# Fitting an antibody to a YdhG-like domain-containing protein

This site on a YdhG-like domain-containing protein poses a mixed chemical problem. Tyrosines and methionines offer surfaces to bury, but they share the site with histidines, lysines and glutamates. An antibody has to cover the greasy parts while giving polar groups something in return for the water they lose.

The target sequence is: MKTDFIEIFQTIRAVLQPYATLGFSNRINSETTYDLWSDKNVVIDGEKRNELYFAAVMIHKGHVGFYYMPVYAEPEMKRIFDPSLLKLLKGKSCFHIKKLDDALLGHIENALAEGYRLYKEKAWV

The antibody's heavy and light variable domains start as: VH: QVQLQESGPGLVKPSETLSLTCTVSGFDIDDDEFHWVRQAPGKGLEWLGVILPFGAKFYNTPFTSRLTISVDTSKNQFSLKLSSVTAADTAVYYCAREDPDDNIHWGQGTLVTVSS VL: EIVLTQSPDFQSVTPKEKVTITCRASQSIGLAIHWYQQKPDQSPKLLIKHASELLSGIPSRFSGSGSGTDFTLTINSLEAEDAATYYCQQDVYLPYTFGQGTKLEIK

Every structure and binding change described here is a computational prediction, not an observation. Residues are numbered sequentially along each chain, not by an antibody scheme. Each mutant is compared with the parent sequence, meaning the best design up to that point.

1. What happens with heavy Phe54Val and Pro100Thr? The mutant is predicted to bind more tightly and becomes the parent sequence. In CDR-H2, the smaller valine keeps phenylalanine's contacts with target Tyr53, Met58 and Tyr67 but gives up Thr33 and Ala56. In CDR-H3, threonine still rests against target His96, though a backbone hydrogen bond to target Gly91 disappears. These losses do not explain the gain.

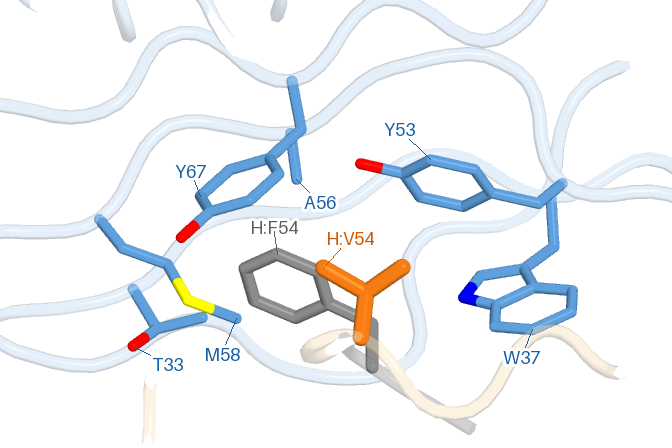
Heavy Phe54Val, with the old side chain in gray, the new one in orange, and target residues including Tyr53, Met58 and Tyr67 in blue. Throughout, dashed lines are the polar contacts of just the one model drawn; the text goes by what most predictions agree on, which may be fewer bonds.

2. How do heavy Leu52Phe and Ala56Val fare with light Asp91Glu? They are expected to reduce affinity sharply and are dropped. In the parent sequence, heavy Leu52 meets target Tyr72, heavy Ala56 grazes target Trp37 and Tyr53, and light Asp91 forms a salt bridge with target Lys92. Every replacement is larger, so crowding is plausible, but the mutant has no reliable modelled complex to confirm it.

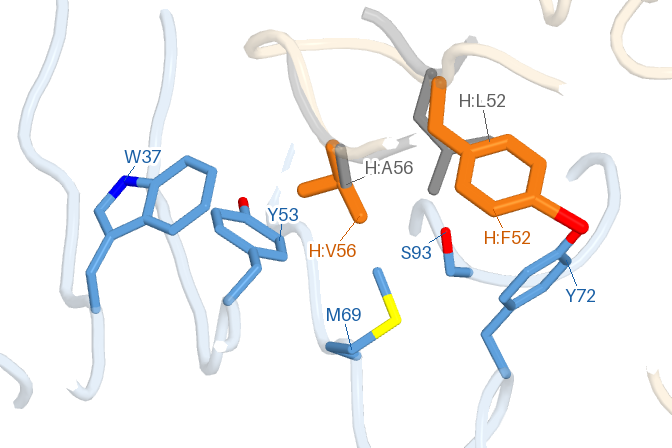
Heavy Ala56Val and Leu52Phe with target Trp37, Tyr53, Met69 and Tyr72.

3. What about heavy Glu33Asn with light Val92Asp? Predicted binding is much weaker, so the parent sequence stays. Asparagine removes a CDR-H1 charge that pairs with target Lys92, while aspartate puts a charge where valine touches target Pro75, next to Glu74 and Glu76. Either could be costly, though the mutant cannot be placed on the target with confidence.

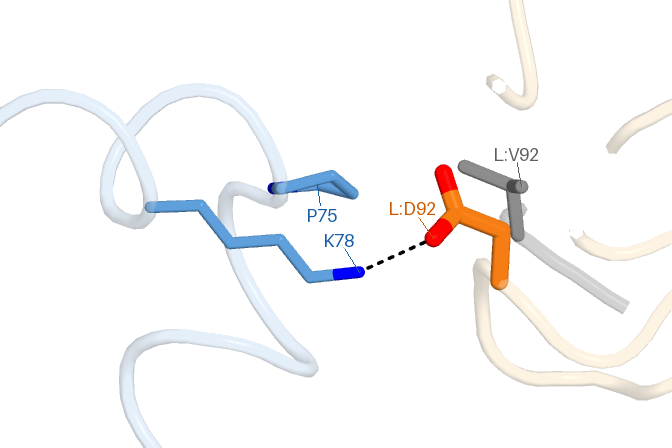
Light Val92Asp with target Pro75 and Lys78.

4. What do heavy Gly55Val, Lys57Gln and Thr100Tyr do together? This mutant is predicted to bind far more weakly and is set aside. Beforehand, Gly55 brushes target Trp37, the Lys57 backbone hydrogen-bonds to target Arg49, and Thr100 lies against target His96. Valine may restrict a turn that glycine allows, or tyrosine may be too bulky; the new arrangement is too uncertain to tell.

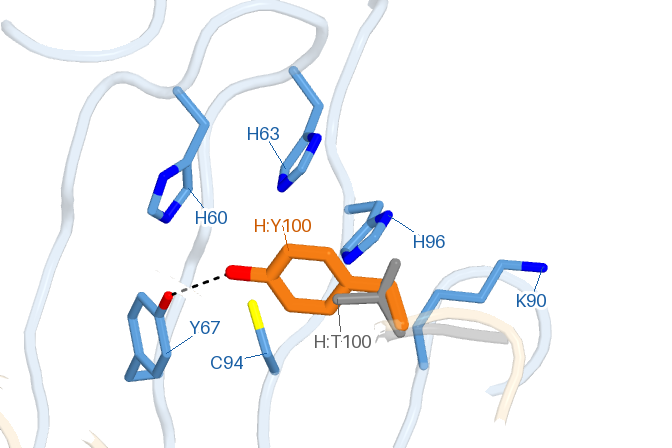
Heavy Thr100Tyr with target His63, Tyr67, Lys90 and His96.

5. What follows from heavy Asp31Leu and Asp101Ala plus light Asp91Arg? Expected affinity falls steeply, and none is kept. The original aspartates meet target His60, Lys90 and Lys92 respectively, forming salt bridges with the lysines. No dependable structure emerges, but stripping acids from this region and placing arginine near target Lys92 probably spoils the charge match.

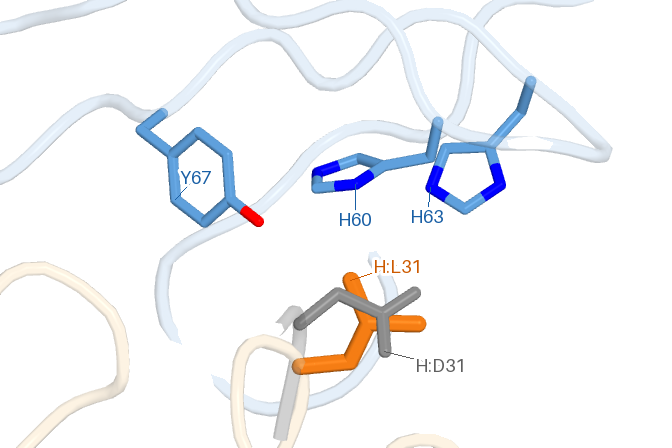
Heavy Asp31Leu with target His60, His63 and Tyr67.

6. How does the antibody respond to heavy Lys57Thr and light Tyr93Arg? The pair is expected to enhance affinity and is carried forward. Heavy position 57 holds target Arg49 through its backbone, so that bond survives. In CDR-L3, arginine trades tyrosine's contacts with target Pro75 and Glu76 for a salt bridge to Glu74. A positive charge plausibly suits this acidic stretch, although heavy Glu33 and Asp101 lose their salt bridges elsewhere.

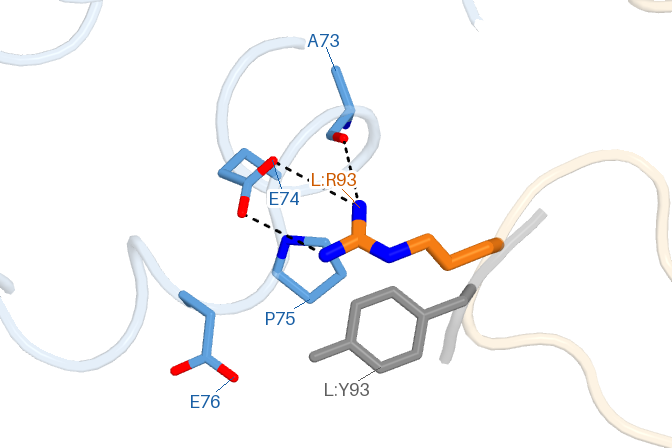
Light Tyr93Arg with target Ala73, Glu74, Pro75 and Glu76.

7. What comes of heavy Asp28Glu and Asp102Asn with light Val92Tyr? Modelled binding tightens, making this the parent sequence. Heavy position 28 keeps a salt bridge to target Lys61, while position 102 gives up its bridge to target Lys92. Light Tyr92 retains valine's contact with target Pro75 and adds a hydrogen bond to Glu76, and heavy Asp31 gains bonds to target His63 and His96. These additions may outweigh the lost charge pair.

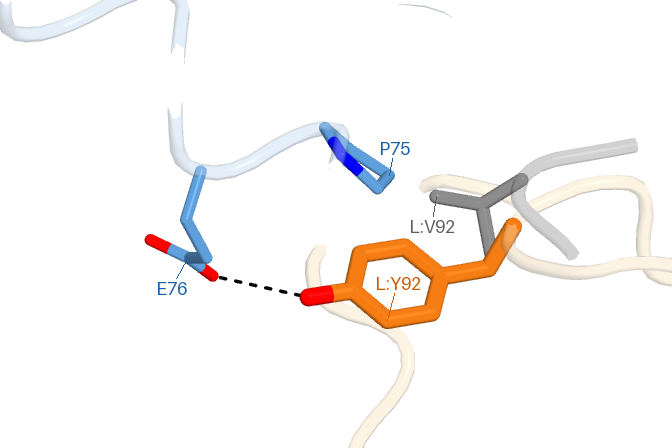
Light Val92Tyr with target Pro75 and Glu76.

8. What if heavy Val54Phe is combined with heavy Ala56Val? Predicted affinity is essentially unchanged, and the parent sequence stands. Phenylalanine regains target Thr33 and Ala56, and the new valine reaches beyond target Tyr53 to Trp37 and Met69. Losses elsewhere, including the bond from heavy Asp31 to target His63, may offset the extra packing.

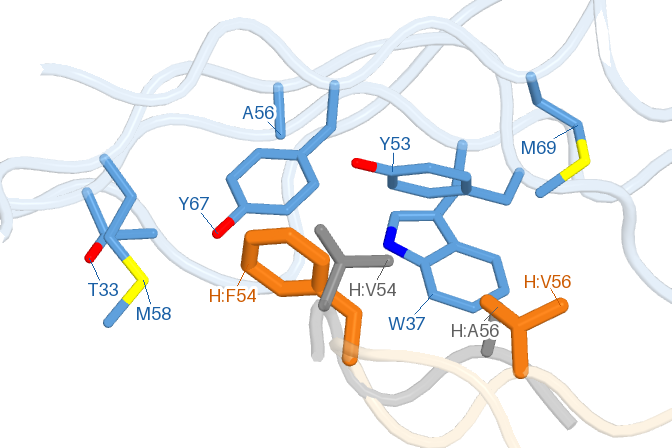
Heavy Val54Phe and Ala56Val with target Thr33, Trp37, Tyr53, Met58 and Met69.

9. Where do heavy Asp30Glu, light Tyr92Trp and light Arg93Glu lead? The mutant is predicted to bind much more weakly and is discarded. Heavy position 30 loses its hydrogen bond to target His60, and tryptophan covers target Pro75 and Glu76 without tyrosine's hydrogen bond. Light Glu93 loses arginine's links to target Glu74 and the Ala73 backbone. Reversing a charge beside target acids is a likely contributor.

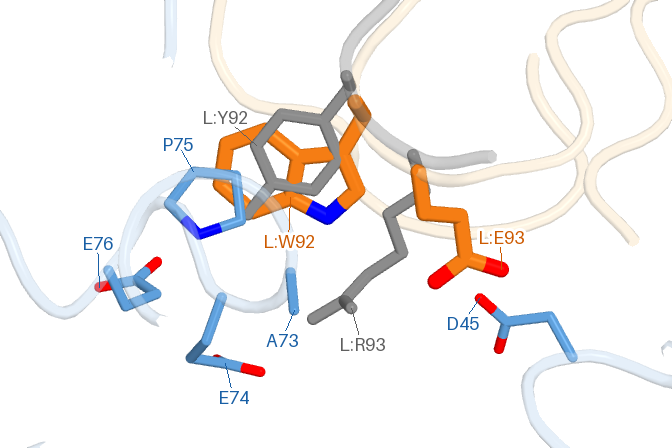
Light Arg93Glu and Tyr92Trp with target Ala73, Glu74, Pro75 and Glu76.

10. What is the effect of heavy Leu52Ile and light Leu94Asn? They are expected to reduce affinity, so both leucines stay. Isoleucine keeps target Tyr72 and adds Met69, but neighbouring heavy Pro53 loses target Tyr67. Asparagine only skims target Tyr72, where light Leu94 sits snugly, suggesting that this ring prefers a nonpolar partner there.

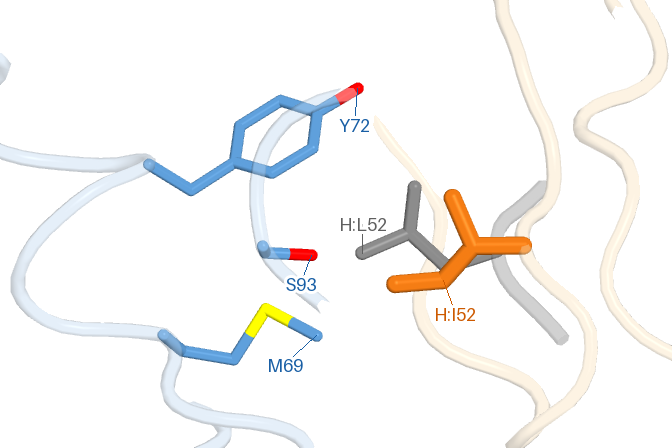
Heavy Leu52Ile with target Met69, Tyr72 and Ser93.

11. How does heavy Asn102His with light Asp91Tyr compare? Predicted affinity drops greatly, and neither is retained. Histidine settles against target Gly91, which asparagine only grazes, but tyrosine forfeits aspartate's salt bridge and close contact with target Lys92. That loss seems the likelier cause, even though heavy Glu33 pairs with the lysine again.

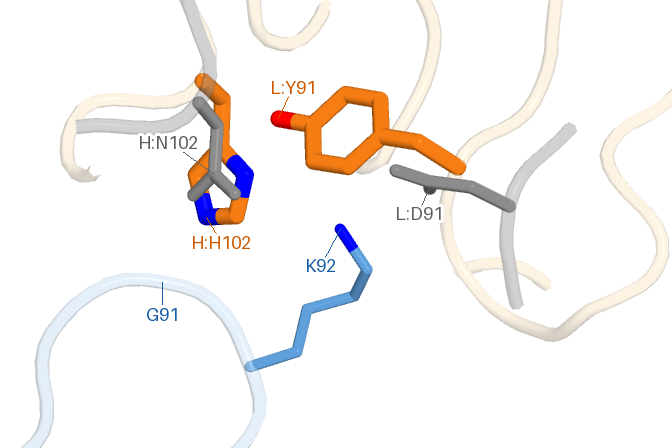
Heavy Asn102His and light Asp91Tyr with target Gly91 and Lys92.

12. What do heavy Asp31Glu and light Gly30Ser bring? The mutant is predicted to bind more tightly and takes over as the parent sequence. The longer acid keeps target His60 and His63 but loses the hydrogen bond to His96. Light position 30, in CDR-L1, has no persistent target contact before or after. The contacts leave this improvement unexplained.

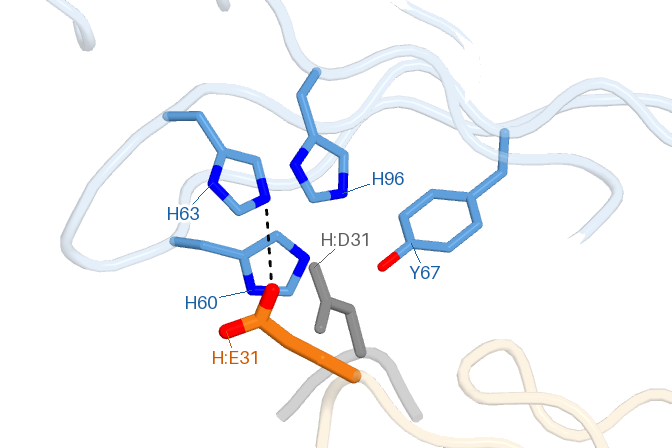
Heavy Asp31Glu with target His60, His63, Tyr67 and His96.

13. What happens with heavy Glu28Asp and Ile104Tyr plus light Tyr96Phe? Together they are expected to enhance affinity, and all enter the parent sequence. Heavy position 28 now makes no steady contact in either form, whereas Tyr104 hydrogen-bonds to target Lys92, which isoleucine does not engage. Light Phe96 stays against that lysine and replaces a hydrogen bond to target Tyr72 with packing. Either aromatic change could account for the gain.

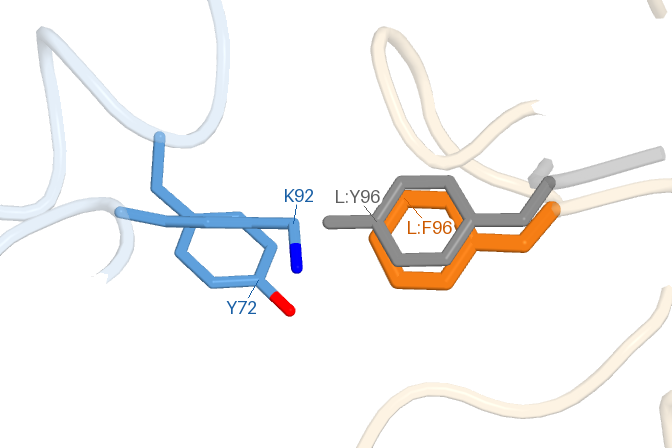
Light Tyr96Phe with target Tyr72 and Lys92.

14. How do heavy Glu33Trp and light Arg93Asp fare? Binding is predicted to be far weaker, so the parent sequence is kept. Tryptophan lies against target Tyr72 and Lys92 but loses glutamate's hydrogen bond to Tyr72, and its bulk may explain why heavy Leu52 and Val54 lose packing. Light Asp93 gives up arginine's hold on target Ala73, Glu74 and Pro75 and sits near target Asp45, where repulsion is likely.

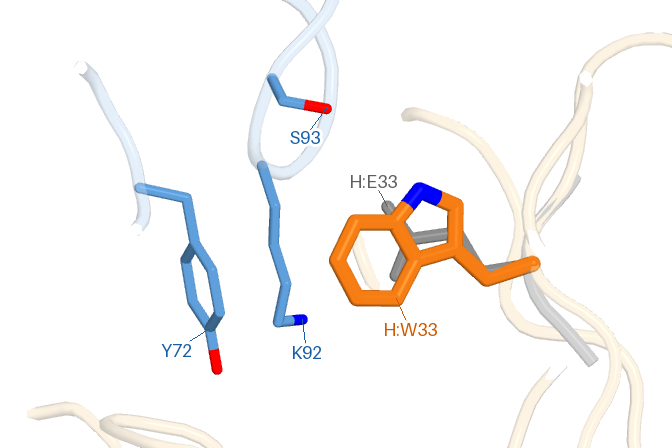
Heavy Glu33Trp with target Tyr72, Lys92 and Ser93.

15. What about heavy Val50Ser and Phe58Ile with light Tyr92His? This combination is expected to reduce affinity and is not adopted. Serine loses valine's faint touch on target Tyr72. Isoleucine meets that tyrosine but leaves target Arg49, Leu52 and Met69, which phenylalanine's broad ring covers. Histidine keeps target Pro75 without bonding to Glu76, and heavy positions 30, 31 and 57 also lose hydrogen bonds, so the cost is probably shared.

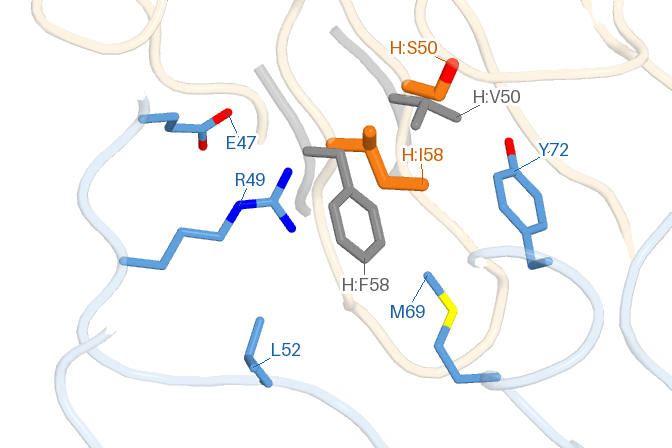
Heavy Phe58Ile and Val50Ser with target Arg49, Leu52, Met69 and Tyr72.

16. What results from heavy Glu33Gln and Phe58Tyr with light Arg93Asp? The mutant is predicted to bind much more weakly, leaving the parent sequence in place. Glutamine preserves the hydrogen bond to target Tyr72, and tyrosine still covers target Arg49 and Met69. Light Asp93 touches target Pro75 but loses the bonds to Ala73 and Glu74. With the heavy changes looking mild, charge reversal is the leading suspect.

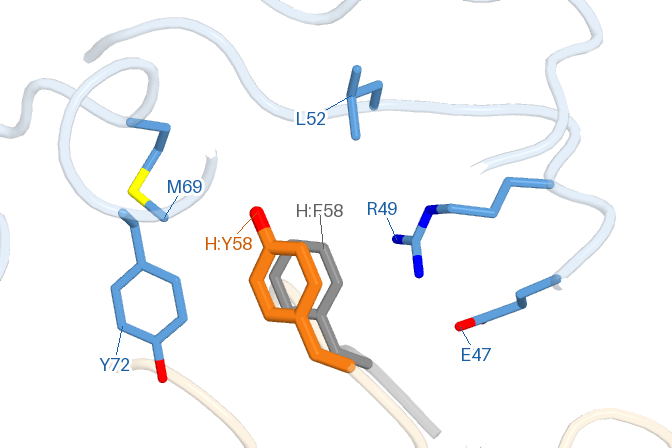
Heavy Phe58Tyr with target Arg49, Leu52, Met69 and Tyr72.

The best design overall is mutant 13, which has a confidently modelled interface and is predicted to bind far more tightly than the starting antibody.

Its sequence is: VH: QVQLQESGPGLVKPSETLSLTCTVSGFDIDEDEFHWVRQAPGKGLEWLGVILPVGATFYNTPFTSRLTISVDTSKNQFSLKLSSVTAADTAVYYCAREDTDNNYHWGQGTLVTVSS VL: EIVLTQSPDFQSVTPKEKVTITCRASQSISLAIHWYQQKPDQSPKLLIKHASELLSGIPSRFSGSGSGTDFTLTINSLEAEDAATYYCQQDYRLPFTFGQGTKLEIK

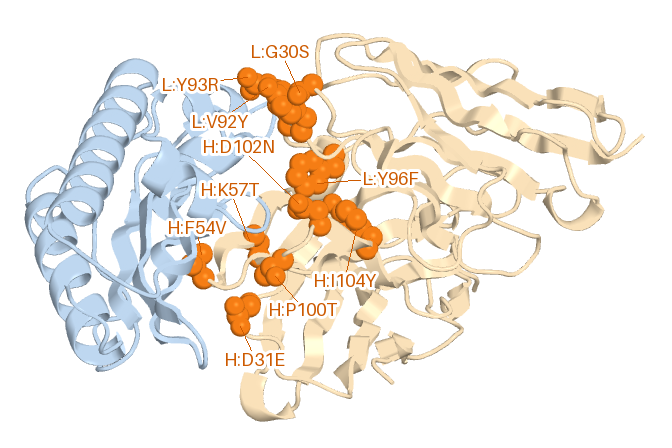
The final complex, with the target in pale blue, the antibody in pale orange, and side chains that differ from the start as orange spheres.

What does this target want from a binder? Because every mutant combines changes, preferences at single positions remain inferences. The predictions favor surrounding target Lys92 with acids at light 91 and heavy 98, a tyrosine at heavy 104 and an aromatic ring at light 96. Along target Glu74, Pro75 and Glu76, they favor arginine at light 93 and a tyrosine that both packs and hydrogen-bonds at light 92.

Over the target's tyrosines and methionines, they favor leucines at heavy 52 and light 94 and phenylalanine at heavy 58, while valine suffices at heavy 54. Acids at heavy 30, 31 and 33 supply hydrogen bonds to target His60, His63 and Tyr72. Heavy 57 and 100 bond through their backbones, and threonine suits both.

The predictions argue against an acid at light 93 and against replacing light Asp91 or heavy Glu33, even conservatively: every mutant containing such a change is expected to bind much more weakly. They also give little reason to add bulk for its own sake, especially where it costs a well-placed polar contact.